# Mutations in a nanobody designed against PilP

The target is the pilus assembly protein PilP from Rhodobacterales, possibly a single domain of it.

Target sequence: MTTDTPTNVAASATMPDMLSLQNLAVIGVMMGQDAPAALIRSRRGDIARVTTGETAFGVTISAIDAAQVVLTDRAGTQHVLMVPGR

Starting nanobody, numbered sequentially rather than by an antibody scheme: QVQLVESGGGSAQPGGSLRLSCAVSGSTSNVAIVGWFRQAPGKQRELVARITLGFSRTNYADSVKGRFTISRDNGWNTVYLQSNSLKPEDSAVYYCNVPLAARTLDEAESYWGQGTQVTVSS

Folding the sequences together gives this model.
């Protein structure tokens, strides 16, 4: 439910930019099973575990390795996100 | 900053071949992946092939598997797309693409070349 957002987002910032700073990120990868998997965190803090070919949060996982994950957005643009902790 | 220049496009007969080149220059130390995309008039841009430079791993669209080969010139900043057994449906503007690694999707940057036209006569 995303309609009628209350304006009581508090004193630290009233700007929409604070919420957008939590953009989608890779928070980890799991290697060594049948297929690698990535843990992806959305801007709202939701977490999805995805393998290559799966879609979460509007992006599709194109490749996973220990250092980086390749994502493809709905426009077909590739993006590379770093895996924390390398 | 990364600069990308495509070349090698042109006209071909069905069954013919073209070799496309993508020269990658500028601040290239963070370049890990180079992709070839294509866009025909009225269609969405689509991935054709991708190479991961550190691992030399390649990926291809199903429509070009077995016909196109992506490769890299060792020691040089050039990525090639060898396009064999060309069909009229391969006619498009071909773009090379370099996505830079980022911590979050908001910070992601992706560089594109100007494109090179491939036209396969019907």
């Amino acid at each position: 439910m995303t309609t009628d957002t209350p304006t009581n987002v508090a004193a630290s910032a009233t700007m929409p930019d604070m919420l957008s700073l939590q953009n989608l990120a890779v928070i980890g990868v799991m290697m060594g099973q049948d297929a690698p998997a990535a843990l992806i965190r959305s801007r709202r803090g939701d977490i999805a575990r995805v393998t290559t070919g799966e879609t979460a949060f509007g992006v599709t996982i194109s490749a996973i390795d220990a250092a980086q994950v390749v994502l493809t957005d709905r426009a077909g643009t590739q993006h590379v996100l770093m895996v924390p902790g390398r | 900053q990364v600069q990308l220049v495509e070349s090698g496009g042109g006209s071909a007969q069905p069954g013919g071949s073209l070799r496309l080149s993508c020269a990658v220059s500028g601040s290239t130390s963070n370049v890990a992946i180079v992709g070839w995309f294509r866009q025909a008039p009225g269609k969405q841009r689509e991935l054709v092939a991708r190479i991961t430079l550190g691992f030399s791993r390649t990926n291809y669209a199903d429509s070009v598997k077995g016909r196109f080969t992506i490769s890299r010139d060792n020691g040089w900043n050039t990525v090639y797309l060898q396009s064999n057994s060309l069909k009229p449906e391969d006619s498009a503007v071909y773009y090379c693409n370099v996505p830079l690694a980022a911590r979050t999707l908001d910070e992601a940057e992706s560089y594109w070349g100007q494109g090179t036209q491939v036209t396969v006569s019907s």

All structures and effects described here are computational predictions of the binding interface, not measurements.

## Design 1: T104G

With T104G in CDR3, the nanobody is predicted to bind much worse. The threonine rests against target N23, whereas the glycine variant yields no reliable binding geometry. Glycine removes the side chain and loosens the backbone, either of which could unsettle the loop. The starting sequence remains the parent sequence.

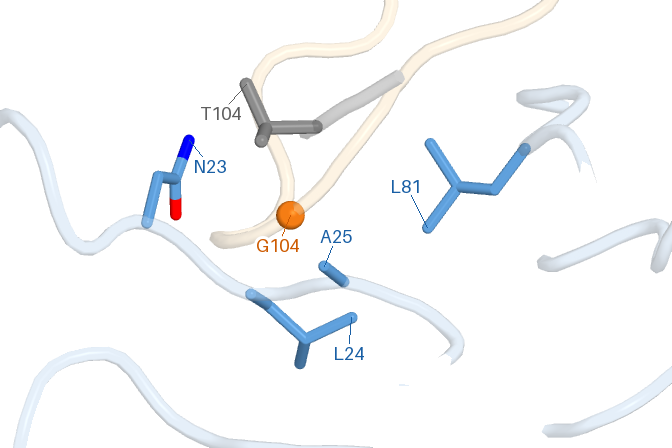
T104G overlaid on the parent pose near target N23, L24 and A25, with the old side chain in gray, the new residue in orange and target residues in blue. The close-ups each come from a single predicted structure, whose polar contacts are dashed; the discussion ignores those that don't recur across predictions.

## Design 2: F55G, A102D, L105W

Combining F55G in CDR2 with A102D and L105W in CDR3 decreases predicted affinity. In the parent sequence, F55 only grazes target D65, but A102 forms backbone hydrogen bonds with target V80 and M82. L105 bonds similarly to target L24 and packs against L24 and H79. The variant cannot be placed with confidence. Added charge or bulk in these mostly nonpolar surroundings may be disruptive, though the effects cannot be separated. None of the mutations is kept.

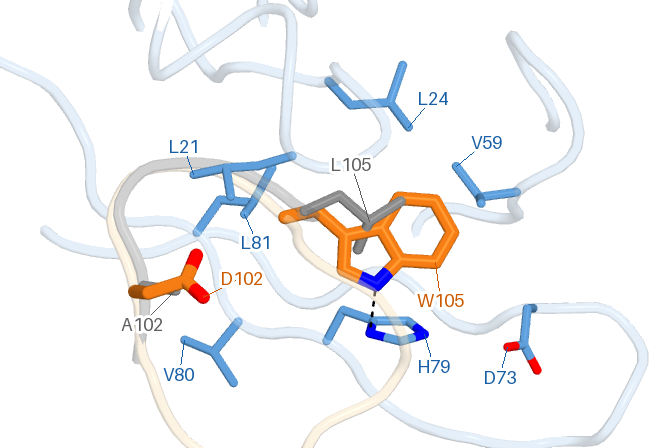
L105W and A102D near target L24, H79, V80 and L81.

## Design 3: L105I

The CDR3 mutation L105I is predicted to bind worse and is discarded. Leucine lies against target L24 and H79, while isoleucine leaves the pose uncertain. The two are equally large and similarly hydrophobic, but isoleucine branches nearer the backbone, which suggests that shape matters here.

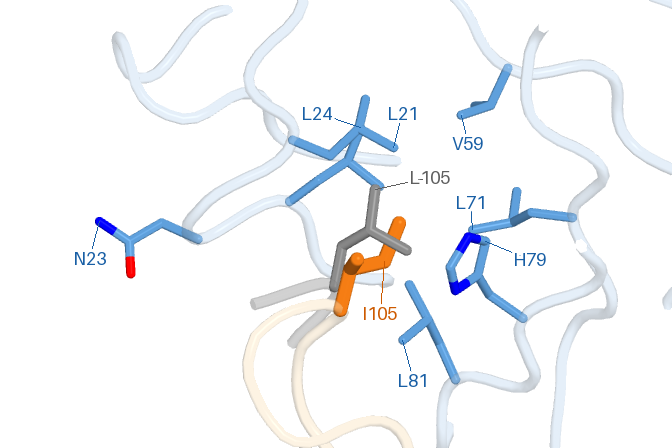
L105I near target L21, L24, H79 and L81.

## Design 4: P99M

Predicted affinity increases greatly with P99M in CDR3. Proline contacts target Q78 and V80, whereas methionine packs against H79, and the nanobody shifts on the target. In CDR1, A32 now meets target V80, and I33 reaches Q78 and H79. Framework residue F37 loses its contact with target Q78. Exchanging a rigid ring for a flexible nonpolar chain may let the loops settle more closely along this target strand. This design becomes the parent sequence.

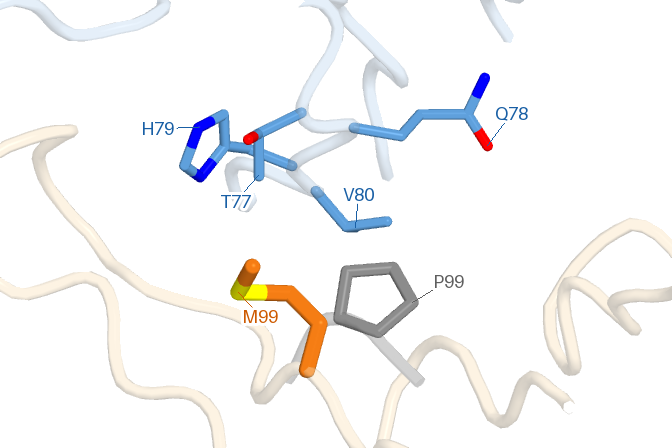
P99M beside target T77, Q78, H79 and V80.

## Design 5: F55L

F55L, in CDR2, lowers predicted affinity. In the shifted pose, F55 covers target A63, I64, D65, Q68 and V70, but leucine retains only D65. A broad aromatic ring appears to span this patch in a way that a smaller aliphatic group cannot, and F55 stays.

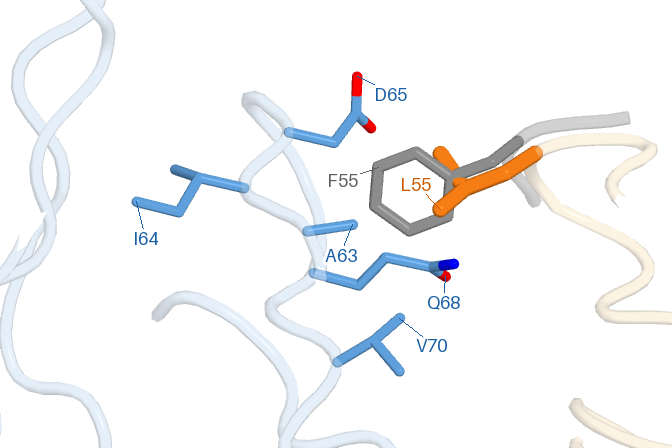
F55L with target A63, I64, D65, Q68 and V70.

## Design 6: T104Y

The nanobody is predicted to bind better with T104Y in CDR3. Tyrosine preserves threonine's contact with target N23 and extends to A25, at the start of a strand. Its ring probably covers more surface while its hydroxyl remains compatible with polar surroundings. Y104 joins M99 in the parent sequence.

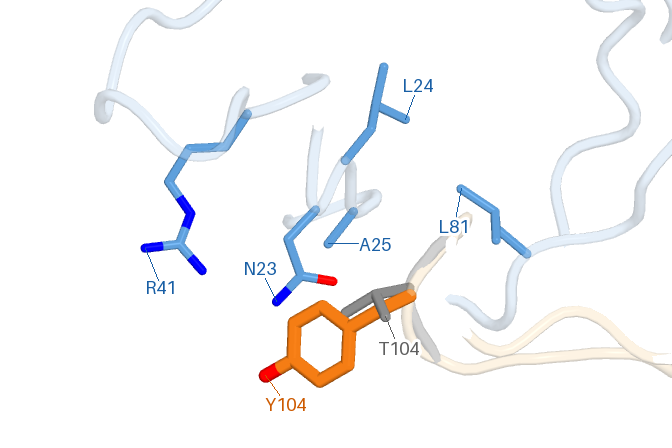
T104Y near target N23, L24, A25 and R41.

## Design 7: A101L

A101L in CDR3 brings a large decrease in predicted affinity. Alanine touches only target V80, while leucine also reaches L81 and M82. Elsewhere, binder I33 loses target H79. The added nonpolar packing looks favorable, so the contacts do not readily explain the result. The parent sequence is unchanged.

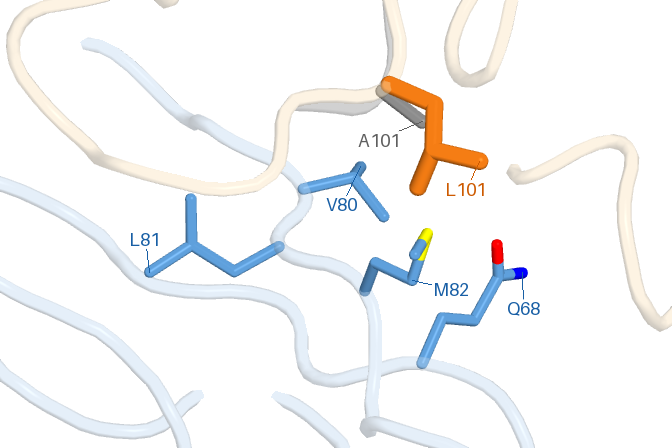
A101L with target Q68, V80, L81 and M82.

## Design 8: A102I

At the next CDR3 position, A102I is predicted to bind much worse. Isoleucine keeps the backbone hydrogen bonds to target V80 and M82 and adds packing against L81. Binder L105 gains target L21, and binder E109 gains a hydrogen bond to target H79. Meanwhile, binder I33 and D106 lose target H79 and N23, respectively. These mixed changes give no clear reason for so large a drop. The mutation is not adopted.

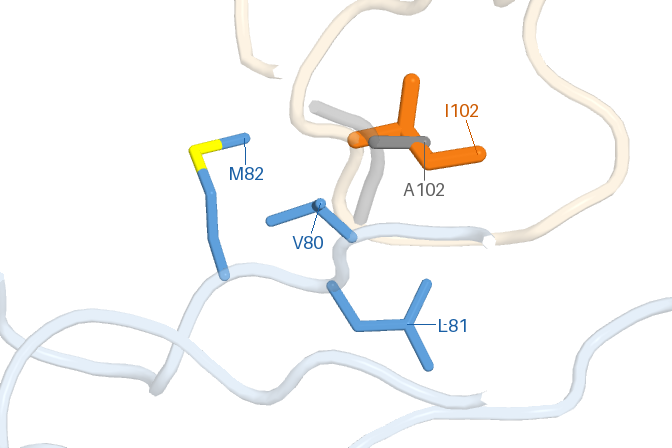
A102I beside target V80, L81 and M82.

## Design 9: T52F, A101L, A102I, E109D

Together, T52F in CDR2 and A101L, A102I and E109D in CDR3 increase predicted affinity. F52 packs against target V70 and Q78, which threonine only brushed. L101 extends from target V80 to L81 and M82, and I102 adds L81 while keeping its backbone bonds. D109 hydrogen-bonds to target H79, where the longer glutamate had no stable contact in the parent sequence. Binder R103 gains target M82, and binder I33 again loses H79.

A101L and A102I were each strongly unfavorable alone, yet make the same contacts here. Their value therefore seems to depend on each other or on the accompanying mutations, and no single change can be credited. All four enter the parent sequence.

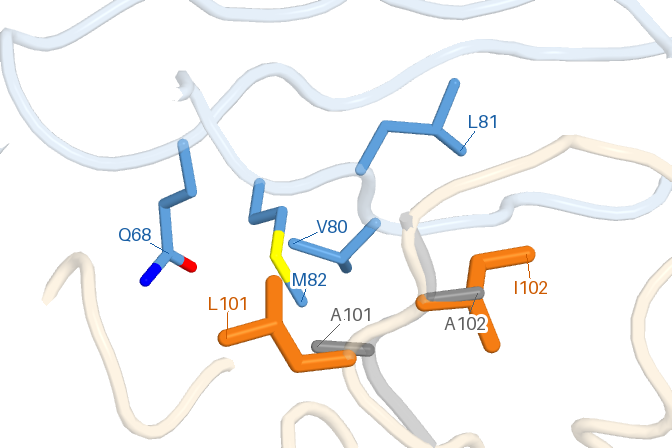
A102I and A101L with target Q68, V80, L81 and M82.

## Design 10: F55L, L101V, Y104L, D109F

Predicted affinity decreases sharply when F55L in CDR2 accompanies L101V, Y104L and D109F in CDR3. No dependable pose emerges. The mutations remove the F55 ring from the target patch around D65, shorten the side chain on V80–M82, and replace the tyrosine that now lies on Q22 and A25. Phenylalanine also cannot make the side-chain hydrogen bond from binder D109 to target H79. F55L was unfavorable alone, but its share here is unknown. The set is dropped.

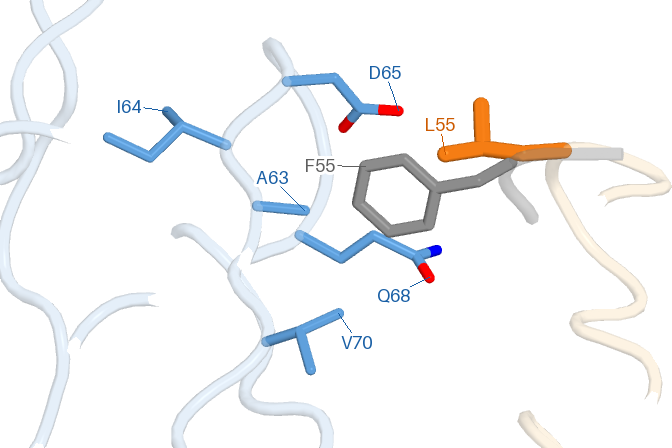
F55L overlaid on the parent pose, with target A63, I64, D65, Q68 and V70.

## Design 11: R50S, I102L, L105V

A design with R50S in CDR2 and I102L and L105V in CDR3 is predicted to bind far worse, and its placement is uncertain. R50 both packs against and hydrogen-bonds to target Q78, which serine is probably too short to reach. The other mutations reshape residues that bond to the target backbone at V80, M82 and L24. Valine at 105 branches near the backbone, like the isoleucine of design 3, although its effect is not isolated. The parent sequence stands.

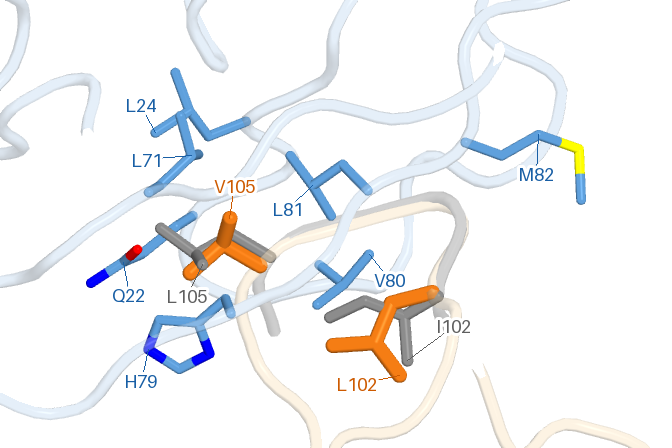
L105V and I102L near target L24, H79, V80, L81 and M82.

## Design 12: G54L, F55R, L101Y, Y104E

G54L and F55R in CDR2, with L101Y and Y104E in CDR3, markedly decrease predicted affinity. L54 packs against target Q68, which glycine scarcely touched. R55 forms a salt bridge with target D65 but gives up the ring's broad coverage. Y101 packs against and hydrogen-bonds to target Q68, keeping V80 and M82 but losing L81. E104 merely skims target Q22–A25, where tyrosine packed. The new polar bonds may not repay the lost packing, and nothing is carried forward.

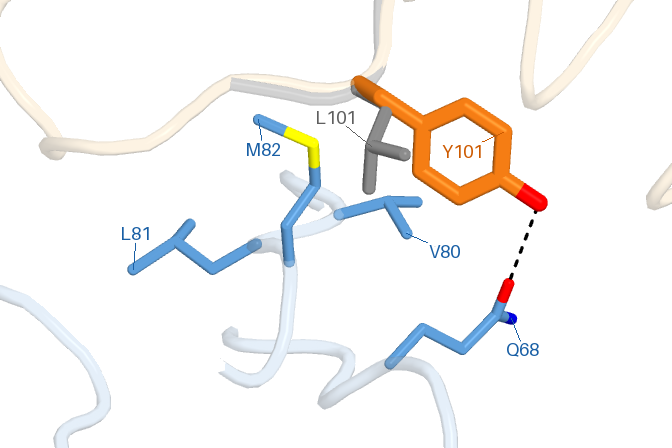
L101Y with target Q68, V80, L81 and M82.

## Design 13: L101I, R103F, L105P, D109S

With L101I, R103F, L105P and D109S, all in CDR3, the nanobody is predicted to bind much worse. The parent residues contact target V80–M82, L24 and H79, whereas the variant has no trustworthy pose. Proline lacks an amide hydrogen and restricts the backbone, so it could disrupt the bonding between binder position 105 and target L24. The other mutations may contribute too, and all are set aside.

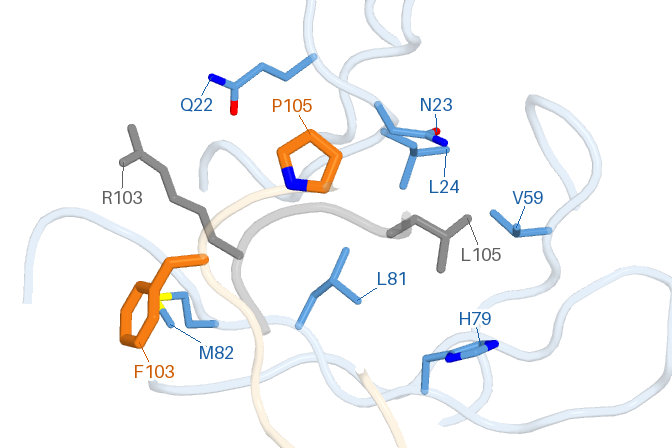
L105P and R103F overlaid on the parent pose, near target N23, L24, H79 and M82.

## Design 14: F55R

On its own, F55R in CDR2 decreases predicted affinity. Arginine packs against target D65 and forms a salt bridge with it, but loses A63, I64, Q68 and V70. Binder L101 gains target Q68, and binder Y104 moves from target Q22 to N23. As with F55L, coverage shrinks to one residue, suggesting that the ring's breadth is worth more than an exposed charge pair. F55 is retained.

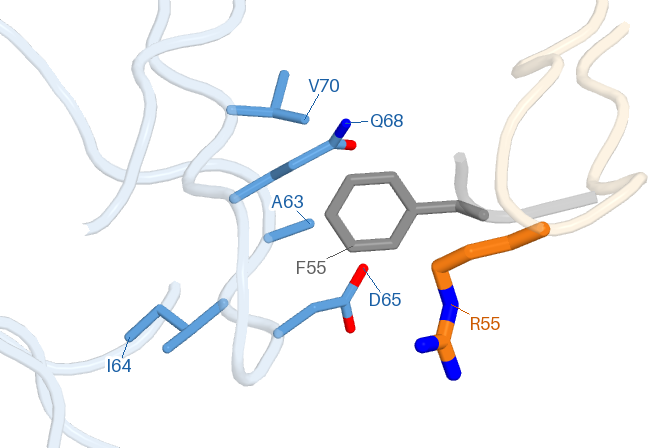
F55R with target A63, I64, D65, Q68 and V70.

## Design 15: F52L, S56R, D106G

F52L and S56R in CDR2, together with D106G in CDR3, increase predicted affinity. L52 only brushes target Q78, giving up phenylalanine's packing on V70 and Q78. Neither serine nor arginine at 56 makes a lasting contact. G106 loses the aspartate's contact with target N23, which binder Y104 now picks up. The contacts do not account for the gain, although a more positive charge or a freer loop might contribute. All three mutations pass into the parent sequence.

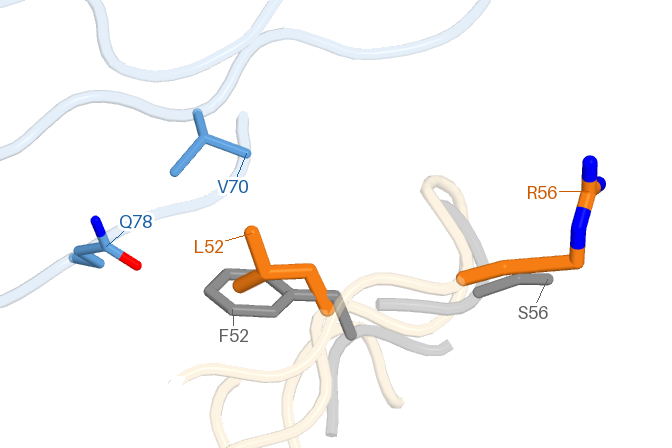
F52L and S56R near target V70 and Q78.

## Design 16: I33W, G54R, L101T, I102F

Combining I33W in CDR1, G54R in CDR2, and L101T and I102F in CDR3 gives a design predicted to bind far worse. W33 hydrogen-bonds to the target backbone at Q78, replacing isoleucine's packing on Q78 and V80. Where glycine made little contact, R54 packs against target D65, A67 and Q68 and forms a salt bridge with D65. T101 keeps only target V80, and F102 holds its backbone bonds but loses L81.

Binder R57 gains a hydrogen bond to the backbone of target S62, and binder L105 gains packing on target L21 and a backbone bond to N23. However, binder M99 and D109 both lose target H79, and binder R103 loses its bond to the backbone of target V26. The weakened hold on the target's Q78–M82 strand plausibly outweighs the additions. The mutations are not kept.

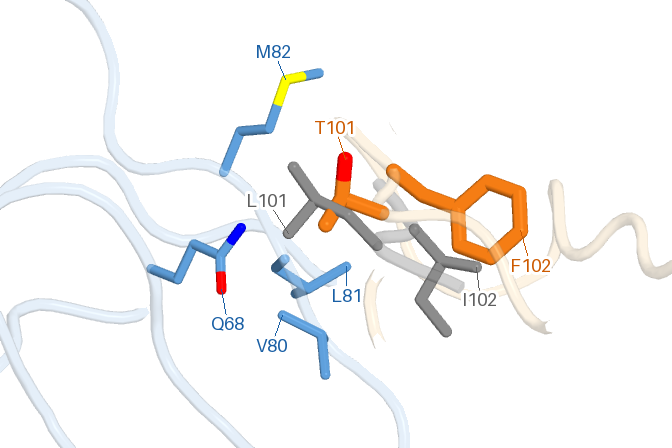
L101T and I102F with target Q68, V80, L81 and M82.

## Final sequence

Design 15 is the best overall. It has a confidently modelled interface and is predicted to bind far better than the starting nanobody. It carries T52L, S56R, P99M, A101L, A102I, T104Y, D106G and E109D.

Final nanobody: QVQLVESGGGSAQPGGSLRLSCAVSGSTSNVAIVGWFRQAPGKQRELVARILLGFRRTNYADSVKGRFTISRDNGWNTVYLQSNSLKPEDSAVYYCNVMLLIRYLGEADSYWGQGTQVTVSS

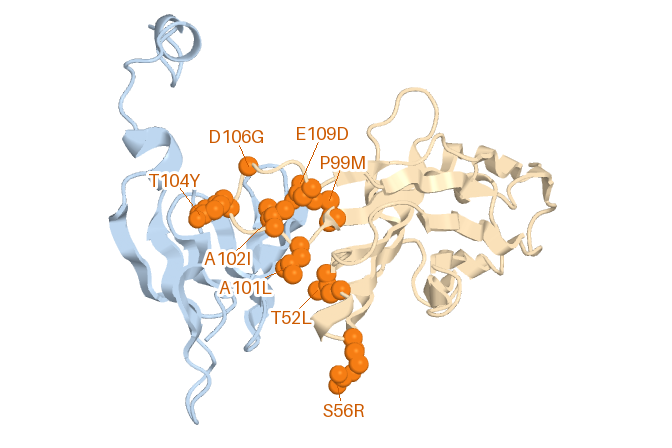
The final complex, with the target in pale blue, the binder in pale orange and side chains that differ from the start as orange spheres.

## What the predictions favor

The predictions favor a binder that follows the target's Q78–M82 strand, with backbone hydrogen bonds from binder position 102 to target V80 and M82, and from 105 to target L24. Nonpolar side chains surround these bonds: binder A32 and I33 on target V80, M99 on H79, and L105 on L24 and H79. Binder L101 and I102 add packing on target L81, but are favored only in combination with other changes. Polar support comes from binder R50, D109 and R103, which hydrogen-bond to target Q78, H79 and the V26 backbone, respectively.

Aromatic rings are preferred on either side, with binder F55 across target A63–D65, Q68 and V70, and binder Y104 on target N23 and A25. The models argue against glycine at 104, replacing leucine at 105, and trading the ring at 55 for leucine or for a salt bridge to target D65. Larger side chains at 101 or 102 are disfavored when introduced singly, so extra contacts alone are a poor guide to predicted affinity.